# Side-chain swaps in a minibinder against a PadR-like transcriptional regulator

A tyrosine on one of the target's helices stood out at the modelled binding site, where side chains from both helices of a 63-residue minibinder converged on its ring. The target was a transcriptional regulator of the PadR-like family from Ktedonobacterales. All structures and binding outcomes described here were computed, and none was measured.

Target sequence: MLADMLILAALLSRPMHGYEIKKTYDQTLGGLVTLHHNQLYPALRRFEEMGVVRREAIEQQGKPDRHIYHLTDHGLSELREMLRDFPHAIARNDMDFYVRFALFGFLEPEDRVKILQTRIQALQSLVLEKGRYQKYLDSPIVGKIQPYVEKLNAFNDQRIRAELEWLARMIEQVQFP

Starting binder sequence: MSEKLKDAIAKLQQIEKLSEETVEDYAASKASGTGAFTEEEALETLSLAPDHAIEVIKDYLNN

Structure prediction before any mutation:
């Protein structure tokens, strides 16, 4: 799950309380994703039950207890498995790719290349499917919306082709640490 | 306004925003009845805002 990877990734740098995990998460990818506390805390409780995260309680006089979350060795292993697990079914999702790419420093070079190749194949397949599917759309309602769908499709094709060119260049670069 | 002061103000505004989000997230959790974000968790989160604000001011004064 995307949120799970980002929460665990925040803890790679140091133990944090939930306030700092959310702040780190919200700053990742230039603020394109946000995490609400009511998503964060159920995930942290689940991670603690799984032994992925360890919660440390720090008692304070006259203040609520502070809870600091630590990524465990098991949790680091689980995070690496999540990053490596990049099947074709999710490879078209931009955020699933971008989060993994940002964390390539925690993966071996061969895993980085596999992820890039899977992404390339998924984007190539997407371009082929979109072209064929658009050819068969013909209805009176389409006449009102088609000019704007066409503009959006042209923009998306431009994005995908630019990303494919970038990915081809990245294959060479990610083989080094 | 100096760049140093602008930076401190932006950090204080971020702390305020996070406190507002804490209250909103707790209200949503309470309304849904899910217990996703508990009162204890919300109180802890809100209690940290003054400490963070003090650190922003200390950093401003020491740099």
């Amino acid at each position: 799950m995307l949120a799970d990877m980002l929460i665990l990734a925040a803890l790679l740098s140091r133990p944090m309380h939930g306030y700092e995990i959310k702040k780190t998460y919200d700053q990742t990818l230039g603020g394109l994703v946000t995490l609400h506390h009511n998503q964060l805390y159920p995930a942290l409780r689940r991670f603690e039950e799984m032994g992925v995260v360890r919660r440390e309680a720090i008692e304070q006089q006259g203040k609520p207890d502070r809870h600091i979350y630590h990524l465990t060795d098991h949790g680091l292993s689980e995070l690496r498995e999540m990053l490596r697990d990049f099947p074709h079914a999710i490879a078209r999702n931009d955020m699933d790719f971008y989060v993994r790419f940002a964390l390539f420093g925690f993966l071996e070079p061969e895993d980085r290349v596999k992820i890039l190749q899977t992404r390339i194949q998924a984007l190539q397949s997407l371009v082929l499917e979109k072209g064929r599917y658009q050819k068969y759309l013909d209805s009176p309602i389409v006449g009102k919306i088609q000019p704007y769908v066409e503009k959006l499709n042209a923009f998306n094709d431009q994005r995908i082709r630019a990303e494919l060119e970038w990915l081809a260049r990245m294959i060479e670069q990610v083989q080094f640490p | 306004m100096s760049e140093k002061l602008k930076d401190a103000i932006a950090k204080l505004q971020q702390i305020e925003k996070l406190s507002e989000e804490t209250v909103e997230d707790y209200a949503a959790s309470k309304a849904s009845g899910t217990g996703a974000f508990t009162e204890e968790e919300a109180l802890e989160t809100l209690s940290l805002a003054p400490d963070h604000a003090i650190e922003v001011i200390k950093d401003y004064l020491n740099n």

That tyrosine, target Y19, lay against binder L18, L48 and H52. The binder's connecting loop and nearby helix turns faced target H37, N38, Y41 and R45, while its second helix ran alongside target K63 to H67. Each variant was made from, and compared with, the current lead, meaning the best design up to that point.

(1) L18->Q replaced a leucine in binder helix 1 that rested against target Y19 and K22. The swap was predicted to leave affinity about as it was, and it was not kept. The glutamine stayed against Y19 and hydrogen-bonded to it, but lost K22. Elsewhere, binder T45 reached target Y19 and binder D51 paired with target R66. The new interactions may have roughly offset the loss of nonpolar packing.

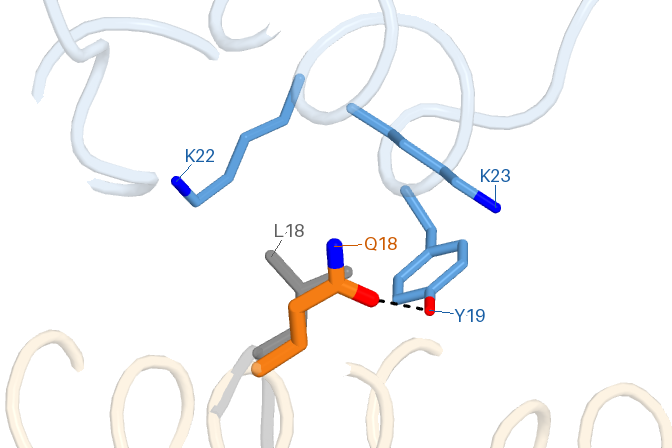
L18->Q near target Y19, K22 and K23, with the old side chain in gray, the new one in orange and target residues in blue. Dashes in these pictures mark polar contacts in a single prediction; the text counts only contacts that most of the models share.

(2) H52->D changed a histidine in binder helix 2 that lay against target Y19. This variant was predicted to bind more tightly than the starting design and became the current lead. The aspartate retained the Y19 contact, added a hydrogen bond to it and formed a salt bridge with target K23. Target R66 gained a hydrogen bond to the backbone of binder S47 and a salt bridge with binder D51, while binder D25 let go of target H36. A carboxylate probably suited this spot because it could serve a tyrosine hydroxyl and a positively charged lysine at once.

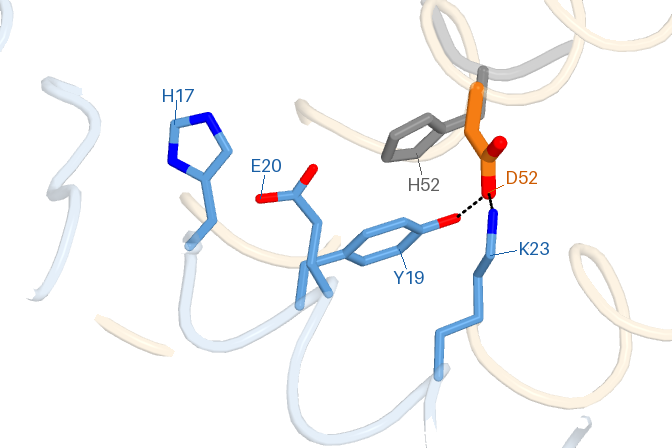
H52->D among target H17, Y19, E20 and K23.

(3) D7->E lengthened an acidic side chain in binder helix 1 that had no lasting contact with the target. With this swap, the binder was expected to bind about as tightly, and the lead was unchanged. The glutamate found no steady partner either, as would be expected of a conservative change away from the interface.

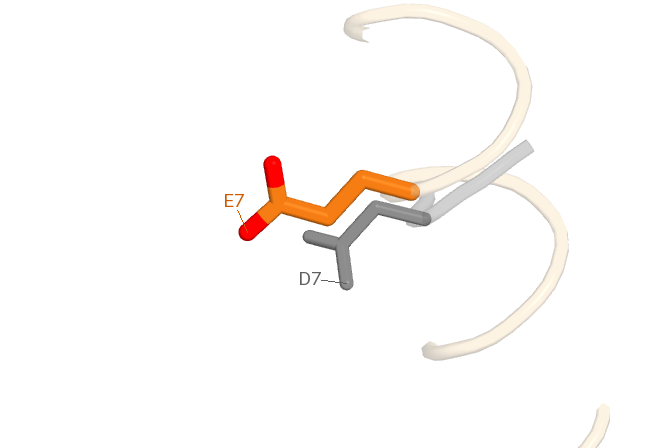
D7->E, with no target residue near enough to be drawn.

(4) S47->D altered a serine in binder helix 2 that sat against target P64 and hydrogen-bonded through its backbone to target R66. The variant showed a large loss in predicted affinity and was discarded. It could not be placed reliably on the target, so no new contacts could be assigned. A neighbouring arginine might seem to invite an acid, but the space beside the proline may have been too confined for a larger, charged group.

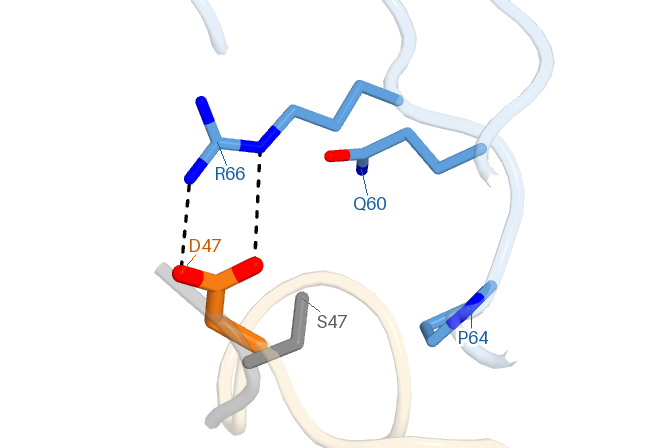
S47->D beside target Q60, P64 and R66.

(5) S47->K put a long, positive side chain on the same binder position, next to target P64 and R66. The prediction flagged a large likely loss of affinity, and the serine stayed. The binding arrangement was again uncertain. Since both charges fared badly, size offered a simpler explanation than charge, although repulsion from R66 could have contributed here.

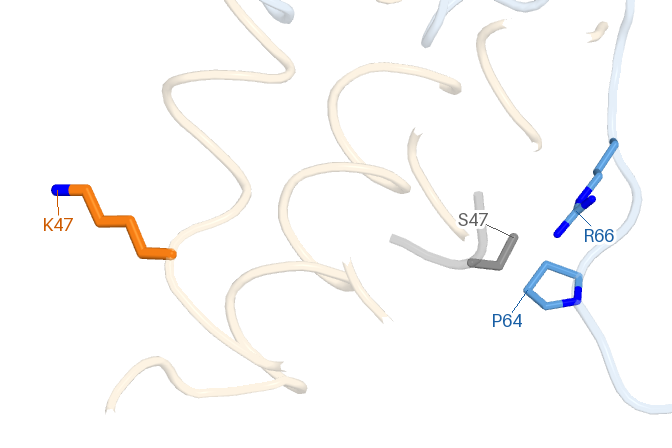
S47->K laid onto the earlier design's pose, with target P64 and R66.

(6) L18->F introduced an aromatic ring where the binder leucine met target Y19 and K22. Taken alone, this swap was expected to make the binder hold far less tightly than the current lead, and it was dropped. The phenylalanine only grazed target Y19 and D26. Its broad, rigid ring may have been unable to settle into a space that accepted both leucine and glutamine.

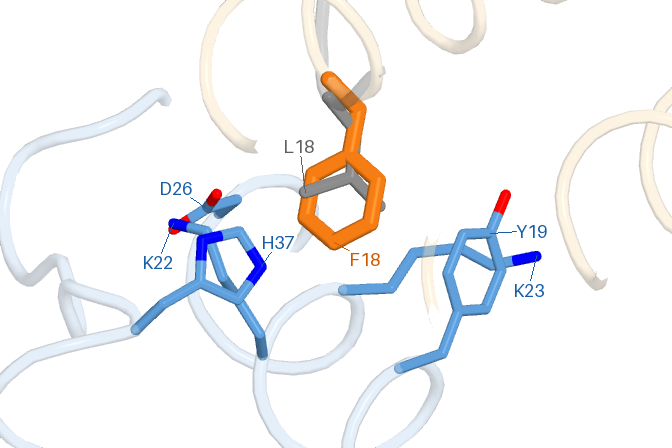
L18->F with target Y19, K22, K23, D26 and H37.

(7) K17->R + L18->M changed adjacent residues of binder helix 1, a lysine with no persistent target contact and the leucine against target Y19 and K22. The pair was predicted to weaken affinity greatly and was not kept. No dependable bound arrangement emerged, so contacts could not explain the loss, and neither swap was tested separately. Bulk at position 18 was not an obvious cause, because the similarly sized glutamine had been tolerated.

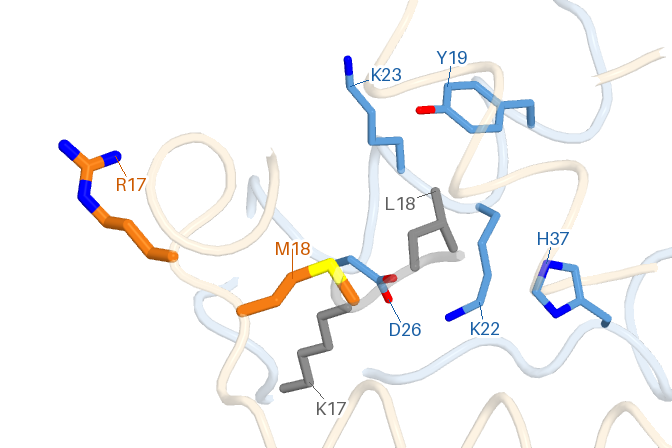
K17->R + L18->M laid onto the earlier design's pose, near target Y19, K22, K23, D26 and H37.

(8) A28->E + P50->A replaced an alanine in binder helix 1 that brushed target N38 and a proline in helix 2 with no steady target contact. The variant was predicted to bind more tightly than the current lead and took its place, carrying both swaps forward with H52->D. E28 still only brushed N38, and A50 remained without a partner. Nearby, however, binder S47 gained a side-chain hydrogen bond to target R66 and binder A49 settled against target Y19, while binder E44 lost target D65. Proline interrupts helical hydrogen bonding, so its removal may have let helix 2 sit better, but the gain could not be assigned to either swap.

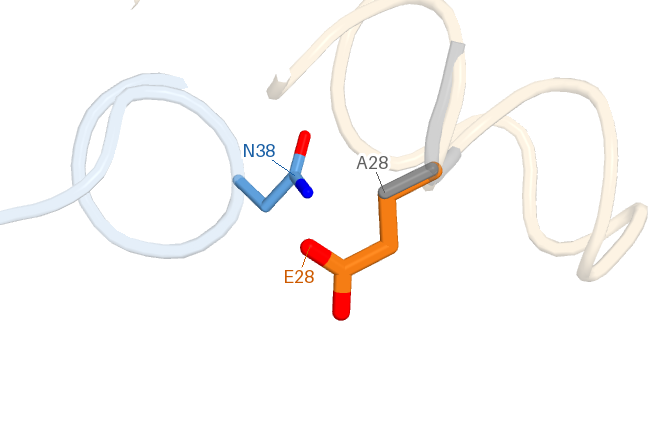
A28->E next to target N38.

(9) T22->V exchanged a hydroxyl for a methyl group on a residue of binder helix 1 that just reached target H37. With this swap, binding was expected to be about as tight as before, and the threonine was retained. The valine made fuller contact with H37, and binder E44 regained target D65. These added contacts, from a change that nearly preserved shape, were apparently worth little.

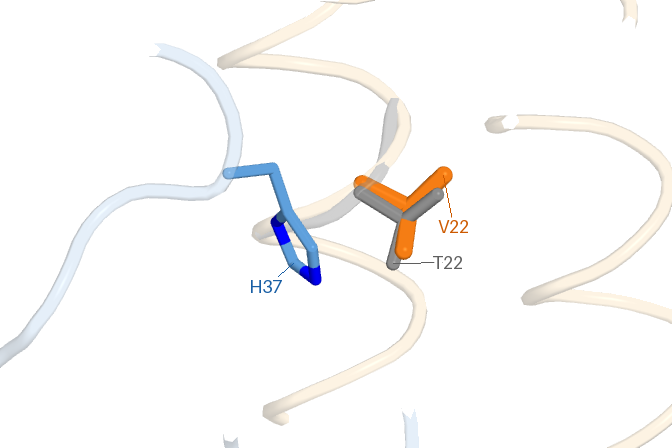
T22->V next to target H37.

(10) F37->L + S47->M altered the binder's loop phenylalanine, which lay against target H37, N38 and Y41, and the serine that touched target P64 and hydrogen-bonded to R66. The computed result was a large loss in affinity, and the variant was set aside. The leucine kept the same neighbours, and binder D25 came against target N38. The methionine touched target K63, P64 and R66 but made none of the serine's hydrogen bonds. Either those missing bonds or the missing ring could have mattered, and this variant alone did not separate them.

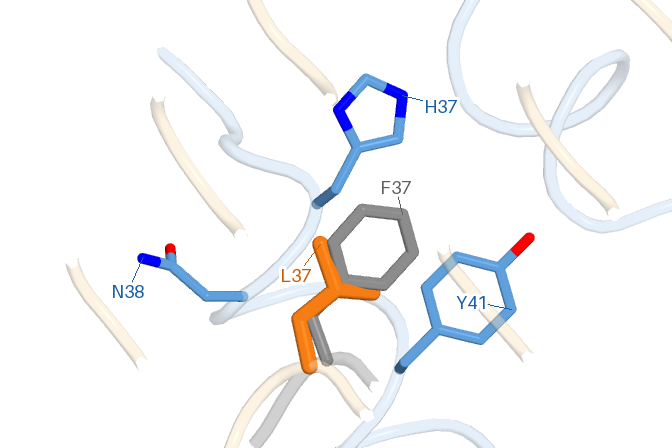
F37->L with target H37, N38 and Y41.

(11) I15->Y + E28->L changed two residues of binder helix 1 that made glancing contact with target Y19 and N38, respectively. The pair was flagged for a predicted loss of affinity and was not adopted. The tyrosine hydrogen-bonded to target K23, but binder L18 lost its contact with that lysine, and L28 stayed at the fringe of N38. The tyrosine may have disturbed the packing around K23, or a leucine may have been ill suited to a polar edge; the two effects were not distinguished.

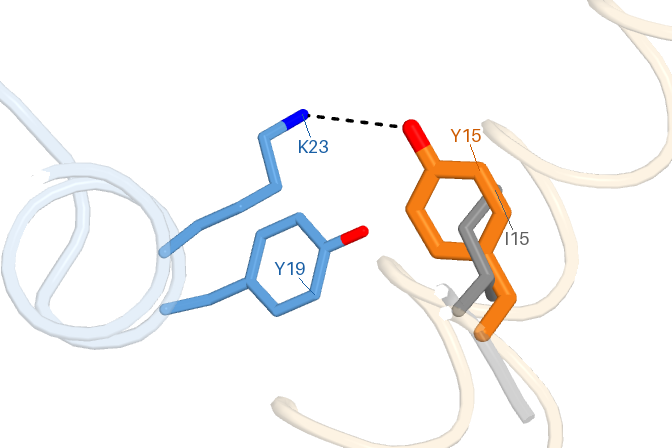
I15->Y near target Y19 and K23.

(12) S47->I + A49->M enlarged two small residues of binder helix 2, the serine at target P64 and R66 and the alanine against target Y19. Taken together, the swaps gave a variant expected to bind far less tightly than the current lead, and neither was kept. The isoleucine touched P64 but no longer bonded to R66, while the methionine remained on Y19. Binder L18 lost Y19 and binder D51 lost target K63, although contacts appeared elsewhere with target Y19, H36 and H37. The result fitted a need for serine at position 47, without excluding a cost from M49.

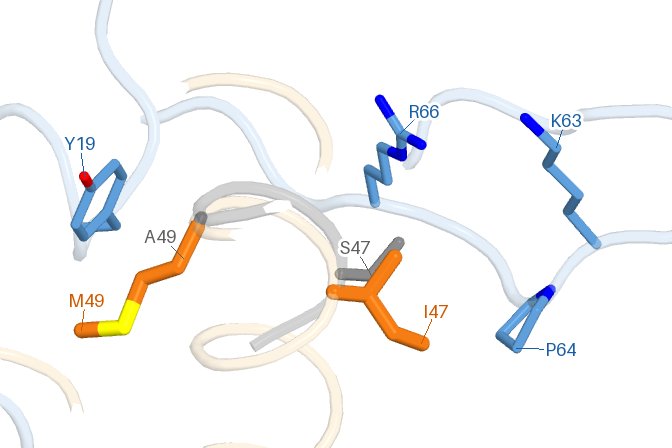
S47->I + A49->M with target Y19, K63, P64 and R66.

(13) D25->E lengthened an aspartate in binder helix 1 that lay against target H37, hydrogen-bonded to both its side chain and its backbone, and used its own backbone to bond to target N38. The swap weakened predicted affinity and was rejected. The glutamate preserved the H37 interactions and also engaged target H36, but the bond to N38 disappeared. With charge unchanged, the extra methylene probably imposed a less favorable spacing between binder and target.

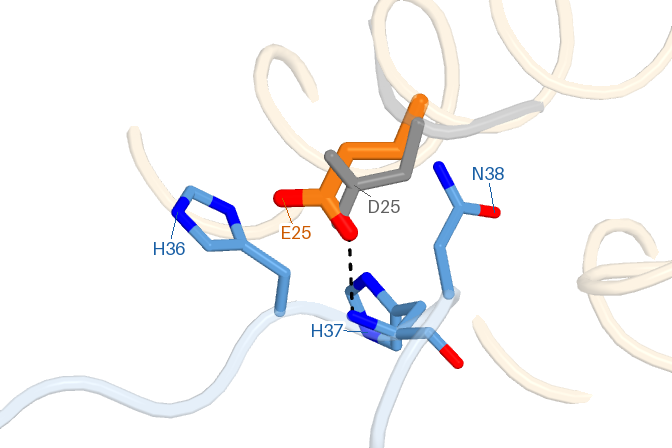
D25->E beside target H36, H37 and N38.

(14) D52->Q put a neutral amide in place of the binder aspartate that touched and hydrogen-bonded to target Y19 and paired with target K23. This variant was modelled as binding less tightly than the current lead, which stood. The glutamine still lay against Y19 but made neither polar interaction, and binder L18 lost contact with K23. Polarity alone seemed a poor substitute for a short, negatively charged side chain.

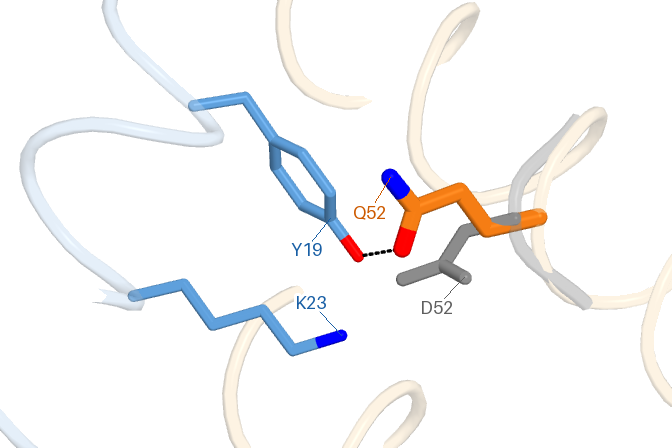
D52->Q near target Y19 and K23.

(15) S19->A + D52->L combined a swap at a serine of binder helix 1, which had no stable target contact, with another at the aspartate bridging target Y19 and K23. With both, the binder was expected to bind less tightly, and neither was carried forward. The alanine made no steady contact, and the leucine simply rested on Y19. Binder L18 came away from target K22 and K23, while binder E28 bonded to target H36 and binder E21 no longer sat near the like-charged target D26. Loss of the carboxylate was a plausible cause, given variant 14, though S19->A was not isolated.

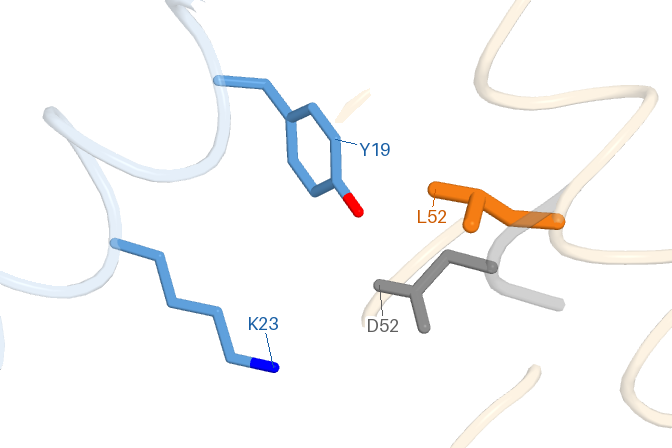
D52->L near target Y19 and K23.

(16) F37->L, now by itself, removed the ring that the binder loop laid against target H37, N38 and Y41. The variant registered a loss in computed affinity, so the phenylalanine remained. The leucine touched the same residues, while binder T22 bonded to target H37 and binder D25 came against N38. A flat ring probably covered this partly aromatic surface better than a branched chain could. The loss was smaller than in variant 10, suggesting that S47->M had added a penalty there.

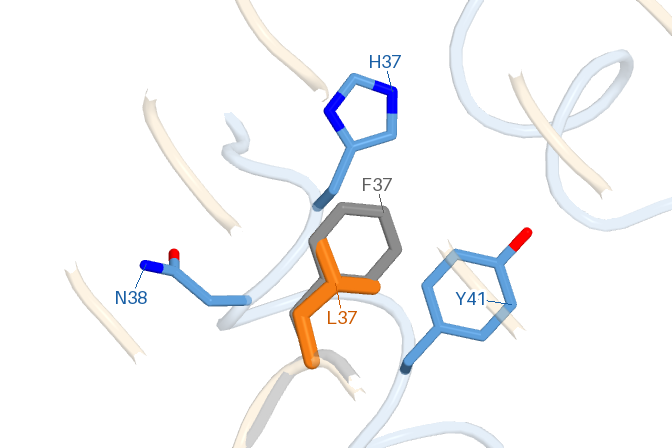
The single swap F37->L with target H37, N38 and Y41.

(17) D25->L substituted a nonpolar side chain of similar shape for the binder aspartate bonded to target H37 and N38. The calculation pointed to a large loss of affinity, and the swap was discarded. The leucine still touched H37, but every hydrogen bond from position 25 was gone, and binder L18 lost target K23. A new bond from binder T22 to H37 did not compensate. Covering the target's polar groups with a side chain unable to bond to them would explain why leucine fared worse than glutamate.

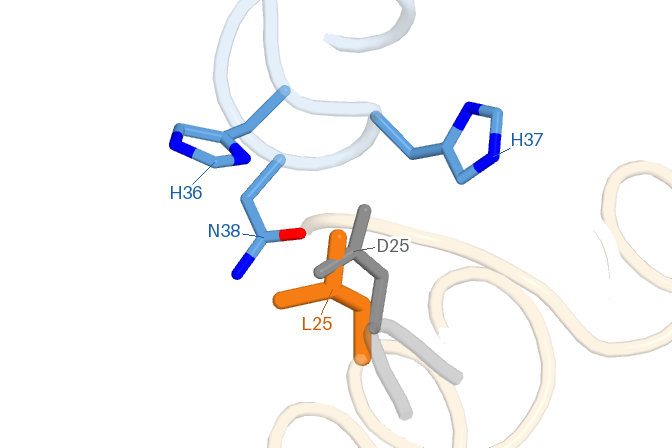
D25->L beside target H36, H37 and N38.

(18) E41->G removed a side chain in binder helix 2 that lay along target Y41 and formed a salt bridge with target R45. On its own, the swap was predicted to leave the binder less tightly bound than the current lead, and it was not kept. The glycine made no lasting contact, although binder A36 reached target P42 and binder E44 reached target D65. The lost packing and charge pair were the likely cause, perhaps compounded by glycine's tendency to loosen helices.

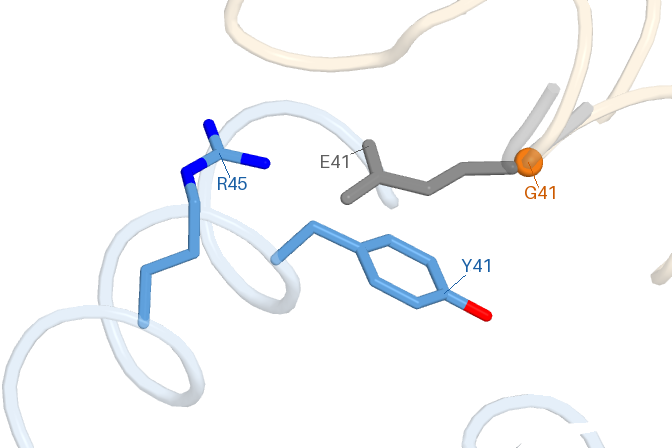
E41->G with target Y41 and R45.

The best design overall was variant 8, which carried A28->E + P50->A + H52->D. It was predicted to bind far better than the starting design, and its interface was modelled with confidence.

Final binder sequence: MSEKLKDAIAKLQQIEKLSEETVEDYAESKASGTGAFTEEEALETLSLAADDAIEVIKDYLNN

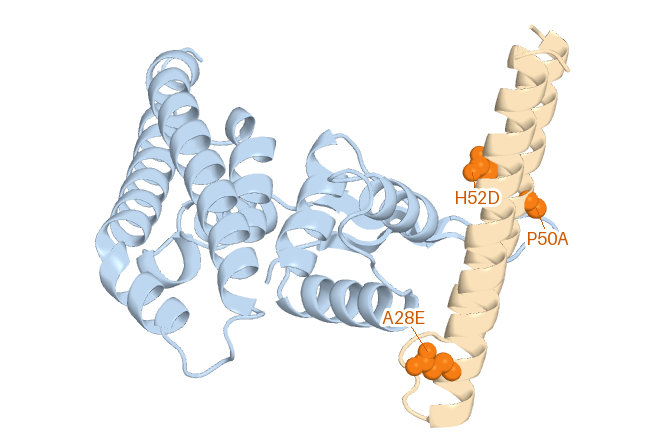
The whole final complex, with the target in pale blue, the binder in pale orange and side chains that differ from the start as orange spheres.

Overall, the predictions favored a binder that met this target's basic and aromatic surface with well-placed acids and close packing. Aspartate was preferred at binder position 52, between target Y19 and K23, and at position 25, against target H37. Binder E41 paired with target R45, and phenylalanine was preferred to leucine at binder position 37, over target H37, N38 and Y41. Binder position 47, beside target P64 and R66, favored the small, hydrogen-bonding serine, and every variant that replaced it lost much predicted affinity. Position 18 accepted leucine or glutamine, while E28 and A50 were favored as a pair. Binder E44 bonded to target H67, L48 lay against target H17, Y19 and R66, D51 paired with target K63 and R66, and the backbone of G35 and A36 bonded to target R45, but these positions were never varied.

The predictions argued against larger or charged side chains at binder position 47, phenylalanine at 18, a longer or nonpolar residue at 25, glycine at 41 and loss of the negative charge at 52. Extra contacts at the margins of the site did not by themselves raise predicted affinity, and they did not make up for the loss of the central hydrogen bonds and salt bridges.